A nanobody against an alpha/beta hydrolase

The surface that this nanobody covered on its target, an alpha/beta hydrolase from Nonomuraea, was made up of several loops and parts of the neighbouring helices. It offered a phenylalanine flanked by polar and acidic residues, a pair of adjacent arginines, and a tyrosine on a separate loop. All structures and outcomes described here came from computation, and none was checked by experiment.

Target sequence: MSGCFTEDDGKIFKHSGDLPGVITGDGPVGVVISYERRGSVCAWRPLSDRLVAAGYRVLLYVRGSSQFPEDATVAMGKRLAKEKGVKRLFLVGGSIGATTAVPAALRLEGKVAGVVALSGQISEENAARLTVPLLQIGSENDGYGGAADLARAHDAATKAADNQTMVIPGESLHASALFSSPHGEDVLDRVVAFMERHKG

Starting nanobody: QVQLVETGGGLVQAGGSLRLSCAASGNISAIELMGWFRQAPGKQRELVAAITSKGIINYADSVKGRFTISRDNTKGSVYLQMNSLKPEDTAVYYCAAYARLGEGADLEYWGRGTQVTVSS

Residues are numbered sequentially along each chain, not by an antibody convention. At the start, the binder's Leu33, Phe37, Ala50, Ala96, Tyr98 and Glu108 surrounded target Phe68. Its third complementarity-determining region (CDR3) also reached target Arg37, Arg38 and Tyr144, while Arg45 of its framework formed a salt bridge with target Glu70. Each candidate was made by replacing binder residues in the template, meaning the best design up to that point.

When the binder carried Ala96→Leu and Asp106→Tyr, both in CDR3, its predicted affinity fell. Ala96 had rested against target Phe68, and Asp106 had formed a salt bridge with target Arg37 while also contacting Ile96 and Tyr144. The candidate could not be placed reliably on the target, so its contacts were unknown. Crowding and loss of the charge pair were both plausible causes, and the starting design remained the template.

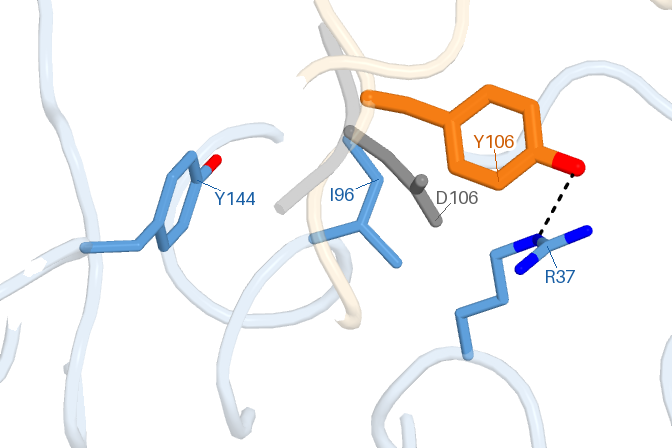
Asp106→Tyr is shown with the old side chain in gray, the new one in orange, and target Arg37, Ile96 and Tyr144 in blue. Dashes in these pictures mark polar contacts in a single prediction; some don't hold up in repeat predictions, and the text doesn't count them.

Due to Ala105→Tyr in CDR3, the modelled interaction was reinforced. Both side chains lay against target Tyr144, but the aromatic ring presumably offered it more surface than a methyl group could. Although binder Gln44 lost a hydrogen bond to the backbone of target Arg107, this candidate became the template.

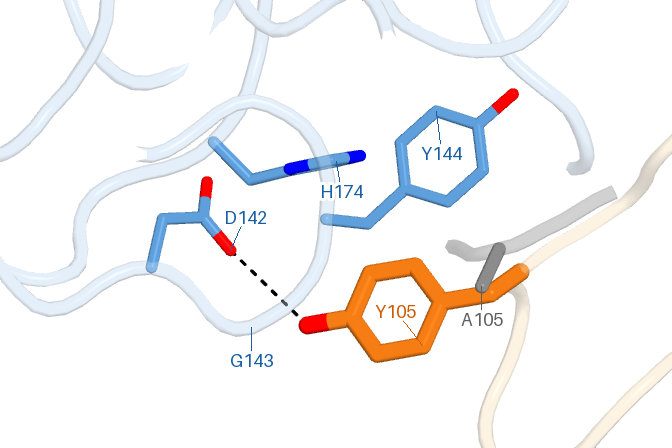
Ala105→Tyr is shown beside target Asp142, Gly143, Tyr144 and His174.

With Gly104→Phe, the binder was predicted to bind far more avidly. This CDR3 glycine had only grazed target Arg37, whereas the phenylalanine leaned on Arg38. Binder Leu101 also met target Tyr144 and the backbone of binder Glu103 hydrogen-bonded to target Arg37, while binder Ala50 left target Phe68. The gain could have come from the ring or from a loop that settled better without a flexible glycine. The replacement was carried forward.

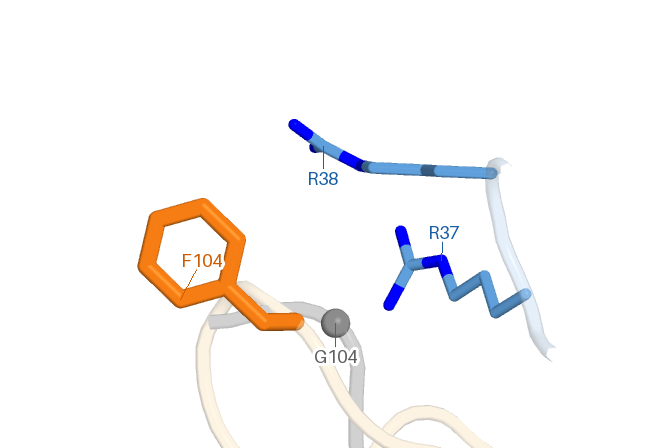
Gly104→Phe is shown with target Arg37 and Arg38.

When the binder carried Arg100→Tyr in CDR3, its computed affinity dropped. The tyrosine preserved contact with target Arg37 and removed a close approach of two positive charges, which would ordinarily seem helpful. However, binder Leu101 parted from target Tyr144 as binder Tyr105 met Gly143 of the same target loop, a shift that may have outweighed any relief. The template kept Arg100.

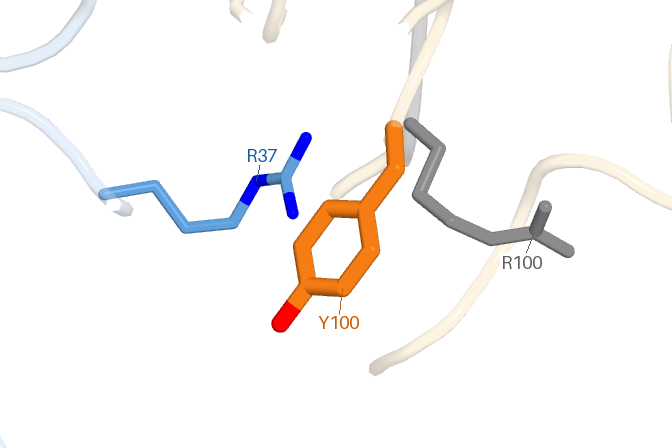
Arg100→Tyr is shown next to target Arg37.

Owing to Ile56→Thr in CDR2 and Leu107→Lys in CDR3, the predicted interaction was strengthened. Position 56 made no lasting target contact in either form. Leu107 had brushed target Ile96, Thr99, Gln121 and Tyr144, and the lysine brushed only Ile96 and Gln121, while binder Asp106 lost its salt bridge to target Arg37. These contacts did not explain the improvement, and neither replacement could be credited alone. Both entered the template.

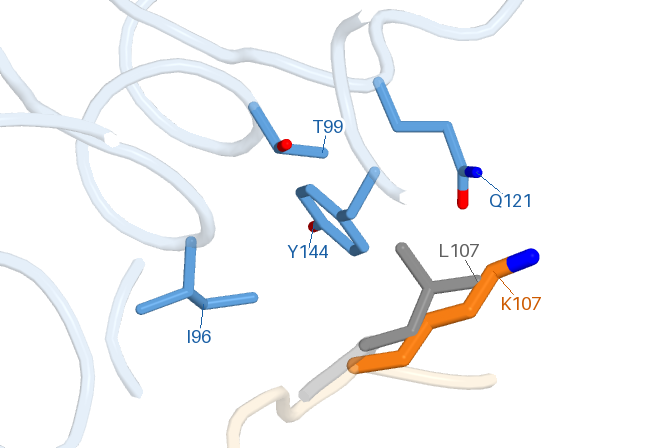
Leu107→Lys is shown among target Ile96, Thr99, Gln121 and Tyr144.

With Phe104→Gly and Glu108→Gln, the binder was expected to bind far less avidly. Glu108, in CDR3, had fitted against target Phe68, Pro69, Glu70 and Thr100 and hydrogen-bonded to the Glu70 backbone; glutamine retained only the Phe68 contact. Position 104 touched the target lightly before and after, but restoring glycine reversed an earlier gain. Both replacements could have contributed, and neither was kept.

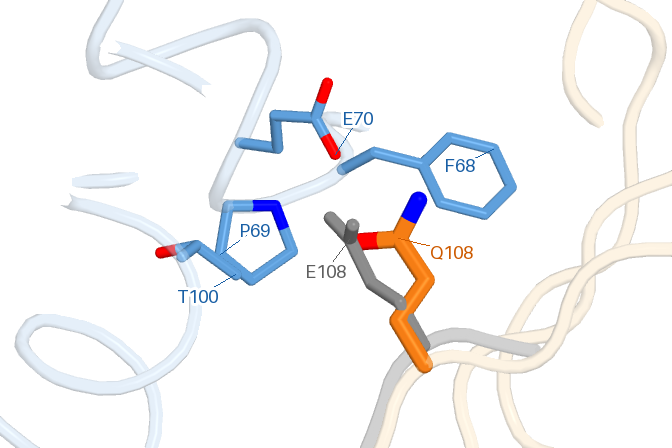
Glu108→Gln is shown with target Phe68, Pro69, Glu70 and Thr100.

When the binder carried Glu108→Tyr, its predicted affinity fell sharply. Tyrosine reached the same target residues, kept the hydrogen bond and removed the like-charge pairing with target Glu70. Elsewhere, binder Tyr98 met target Ile96 and binder Asp106 regained its salt bridge, while binder Leu101 left target Tyr144. The contacts gave no clear reason for so large a loss, and Glu108 stayed.

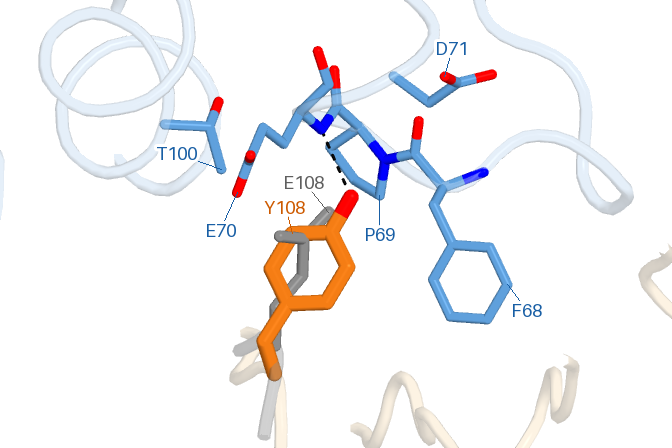
Glu108→Tyr is shown beside target Phe68, Pro69, Glu70, Asp71 and Thr100.

After Tyr98→Leu and Arg100→Tyr, the modelled interaction was essentially undisturbed. Leucine covered target Phe68 and Pro69 as Tyr98 had, suggesting that an aliphatic side chain could serve at this CDR3 position, and Tyr100 stayed against target Arg37. Because Arg100→Tyr alone had been unfavorable, either the leucine or the intervening changes to the template may have offset it. The pair was not adopted.

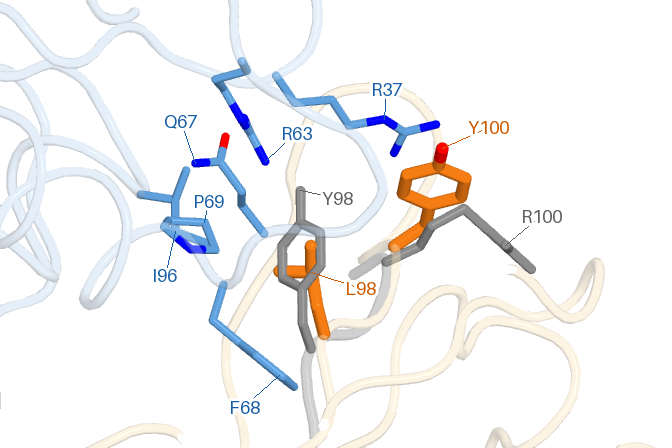
Tyr98→Leu and Arg100→Tyr are shown with target residues including Arg37, Phe68, Pro69 and Ile96.

With Leu33→Asn in CDR1 and Tyr105→His, the binder was predicted to bind much less avidly. Leu33 had lain across target Ser66, Gln67 and Phe68; asparagine gave up Gln67 and hydrogen-bonded to the backbone at Ser65 and Ser66. Binder Tyr105 by now also touched target His174 and made a backbone hydrogen bond to target Arg37. Histidine lost both, although it stayed on target Tyr144 and bonded to the Gly143 backbone. The new hydrogen bonds apparently did not repay the lost contacts, and the template stood.

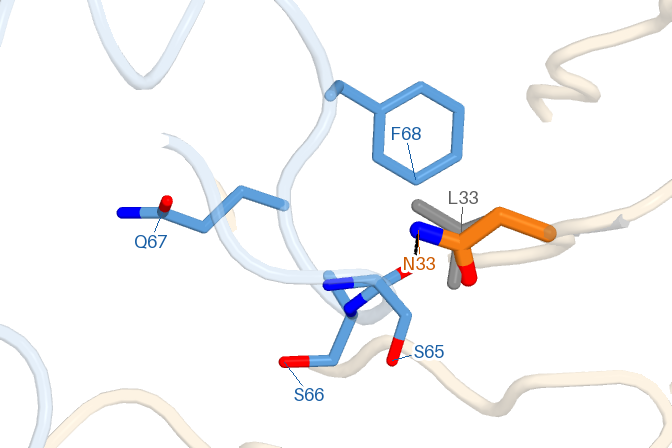
Leu33→Asn is shown along target Ser65, Ser66, Gln67 and Phe68.

When the binder carried Phe104→Glu, its computed affinity held steady. Phenylalanine only skimmed target Arg37 and Arg38 in this template, and glutamate did the same, forming no salt bridge. That such different side chains served equally suggested that the earlier gain came from replacing glycine and restraining the loop. Phe104 was retained.

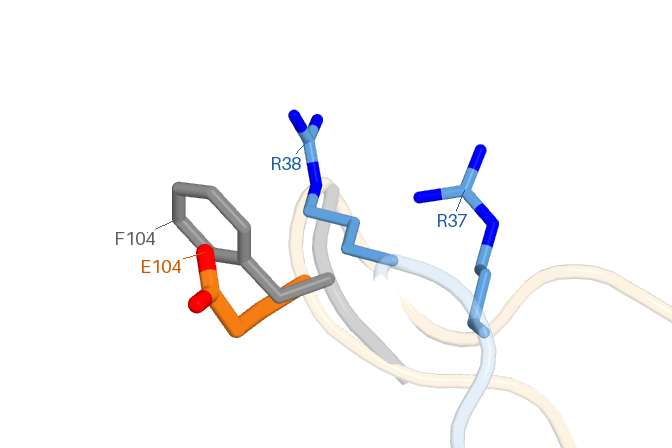
Phe104→Glu is shown near target Arg37 and Arg38.

Due to Leu33→Phe, the predicted interaction was severely undermined. The ring kept leucine's partners and added target Ser65. In the binder framework, however, Leu47 lost contact with target Phe68, and Gln44 exchanged packing against target Arg107 for a hydrogen bond to Lys78. The extra bulk may have disturbed the fit around Phe68, and Leu33 remained.

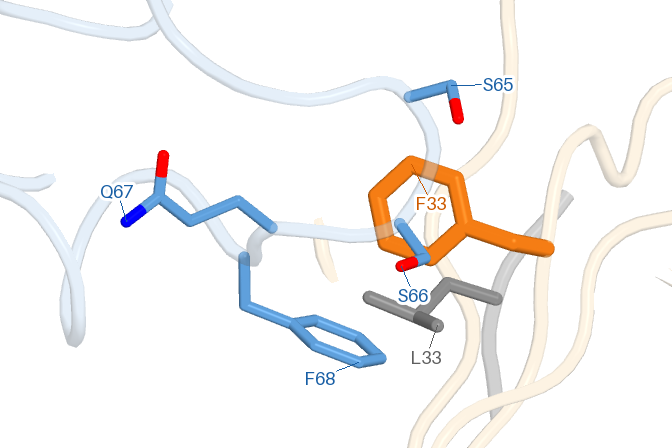
Leu33→Phe is shown with target Ser65, Ser66, Gln67 and Phe68.

With Tyr105→Gly, the binder was expected to bind less avidly. Glycine scarcely reached target Tyr144 and lost the contacts with His174 and Arg37. Binder Phe104 took up a position against target His174, evidently without making good the loss. Like the earlier comparison with alanine, this argued for a substantial side chain here, and Tyr105 was kept.

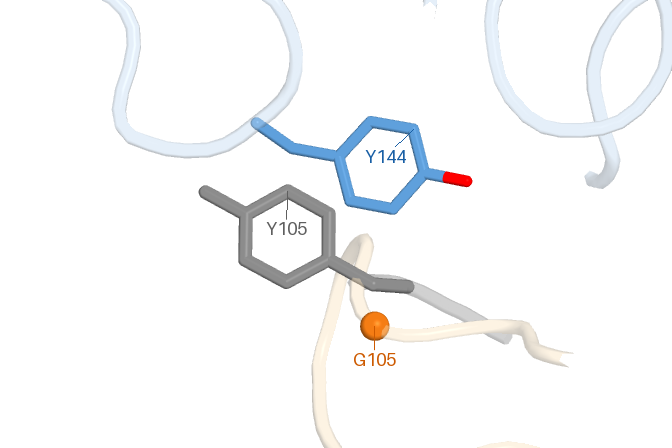
Tyr105→Gly is shown beside target Tyr144, with the old binder superimposed on the new pose.

When the binder carried Glu108→Val, its predicted affinity declined. The short, branched side chain still touched target Phe68 but no longer engaged Pro69, Glu70 or Thr100, and it had no polar group to accept a hydrogen bond from the backbone. Reach alone could not be the whole requirement, since tyrosine had kept those contacts and still fared poorly. The template was unchanged.

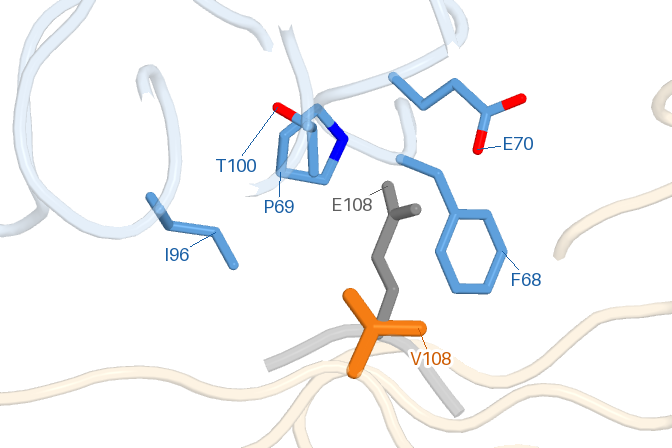
Glu108→Val is shown among target Phe68, Pro69, Glu70, Ile96 and Thr100.

Owing to Gly35→Leu in CDR1 and Lys107→Tyr, the modelled interaction was greatly weakened. Gly35 had been in marginal contact with target Phe68, as had Lys107 with target Ile96 and Gln121. No dependable arrangement of the complex emerged, so a lack of room for either larger side chain remained a conjecture. Both replacements were set aside.

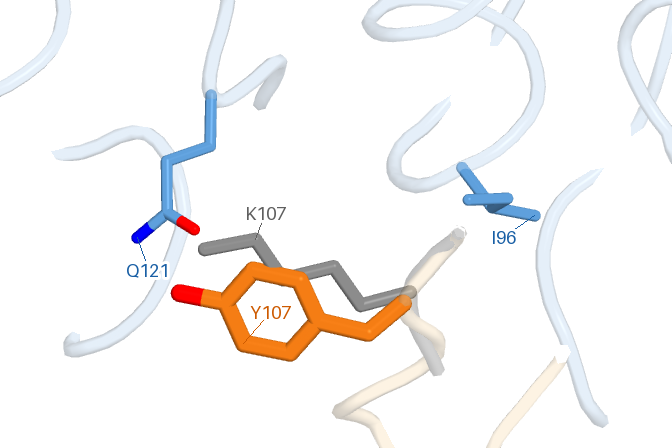
Lys107→Tyr is shown near target Ile96 and Gln121, with the candidate superimposed on the template's pose.

With Leu33→Gly and Tyr105→Phe, the binder was predicted to bind far less avidly. Glycine gave up target Ser66 and Gln67 and hardly reached Phe68. Phenylalanine preserved the contacts with target Tyr144 and His174, although the backbone hydrogen bond to Arg37 disappeared. The gap at position 33 seemed the likelier cause, but the two effects were not separated, and neither replacement was retained.

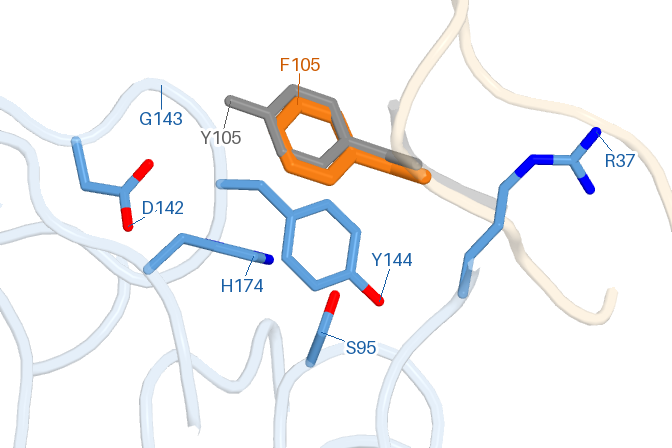
Tyr105→Phe is shown with target residues including Arg37, Tyr144 and His174.

When the binder carried Thr52→Ala in CDR2 and Tyr105→Arg, its computed affinity fell steeply. Threonine had rested on target Ser66, whereas alanine merely grazed Ser65. Arginine, like histidine before it, lay against target Tyr144 and bonded to the Gly143 backbone but lost His174 and Arg37. A positive charge near target Arg37 may also have been unwelcome, although either replacement could have caused the loss. The template was kept.

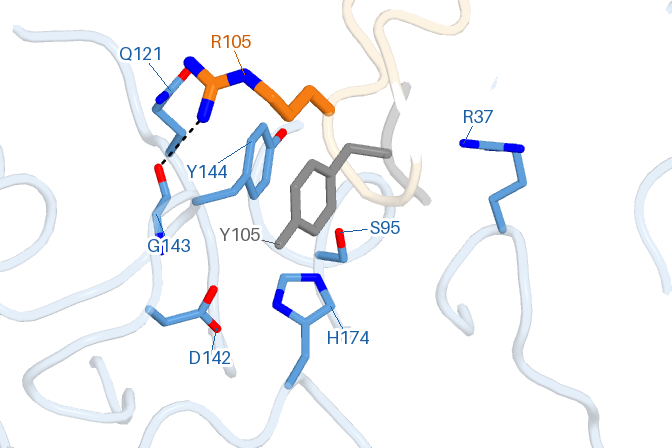
Tyr105→Arg is shown with target residues including Arg37, Gly143, Tyr144 and His174.

Due to Tyr98→Asp, the predicted interaction was badly undermined. Aspartate gained a salt bridge to target Arg37 and still touched Phe68, but it lost Pro69, and binder Glu108 lost its hydrogen bond to the backbone of target Glu70. A carboxylate is costly to strip of water and probably suited this nonpolar patch less well than tyrosine or leucine. Tyr98 stayed.

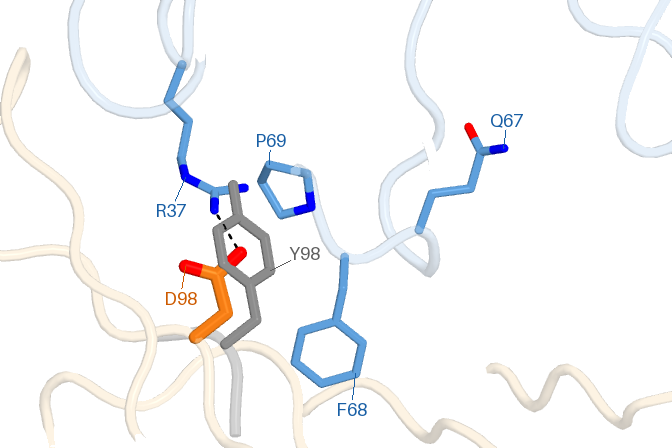
Tyr98→Asp is shown beside target Arg37, Gln67, Phe68 and Pro69.

With Asp106→Asn, the binder was expected to bind much less avidly. Asparagine remained against target Arg37 and hydrogen-bonded to it, but the contact with target Ile96 and the backbone hydrogen bond to target Tyr144 were gone. Although the template lacked the salt bridge to Arg37, the negative charge may still have helped to seat the loop. The replacement was declined.

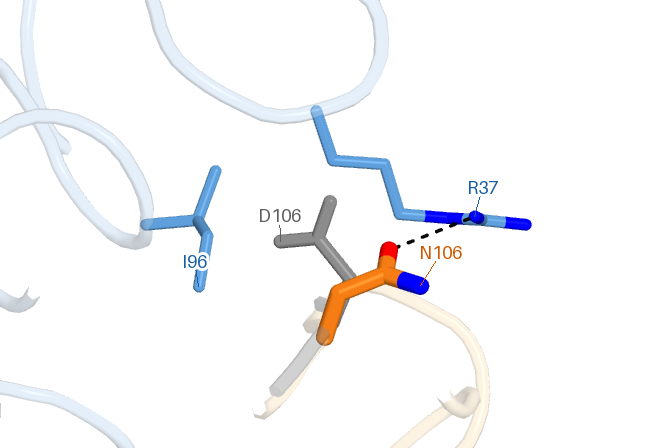
Asp106→Asn is shown with target Arg37 and Ile96.

The best design overall carried Ile56→Thr, Gly104→Phe, Ala105→Tyr and Leu107→Lys, and it was predicted to bind far better than the starting nanobody.

Final nanobody: QVQLVETGGGLVQAGGSLRLSCAASGNISAIELMGWFRQAPGKQRELVAAITSKGTINYADSVKGRFTISRDNTKGSVYLQMNSLKPEDTAVYYCAAYARLGEFYDKEYWGRGTQVTVSS

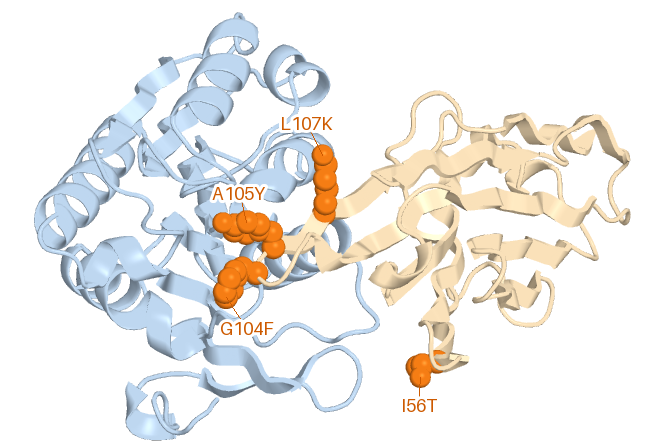
The final complex is shown with the target in pale blue, the binder in pale orange, and the side chains that differ from the start as orange spheres.

Taken together, the predictions favored a close, largely nonpolar enclosure of target Phe68. On the binder, this meant leucine rather than phenylalanine at position 33 and a side chain at 98 able to cover both target Phe68 and Pro69, supported by framework Phe37 and Leu47. In CDR3 they favored tyrosine at 105 against target Tyr144 and His174, aspartate at 106 beside target Arg37, and glutamate at 108 despite the nearby charge of target Glu70. Position 104 accepted an aromatic or an acidic residue, and the polar Thr56 and Lys107 were favored as a pair. The predictions argued against glycine at 104 or 105, aspartate at 98, and neutral substitutes for the acids at 106 and 108. Less certainly, because only paired replacements tested it, they argued against added bulk at binder Gly35 and Ala96. A new hydrogen bond or salt bridge was no assurance of better predicted binding when it came at the expense of existing packing.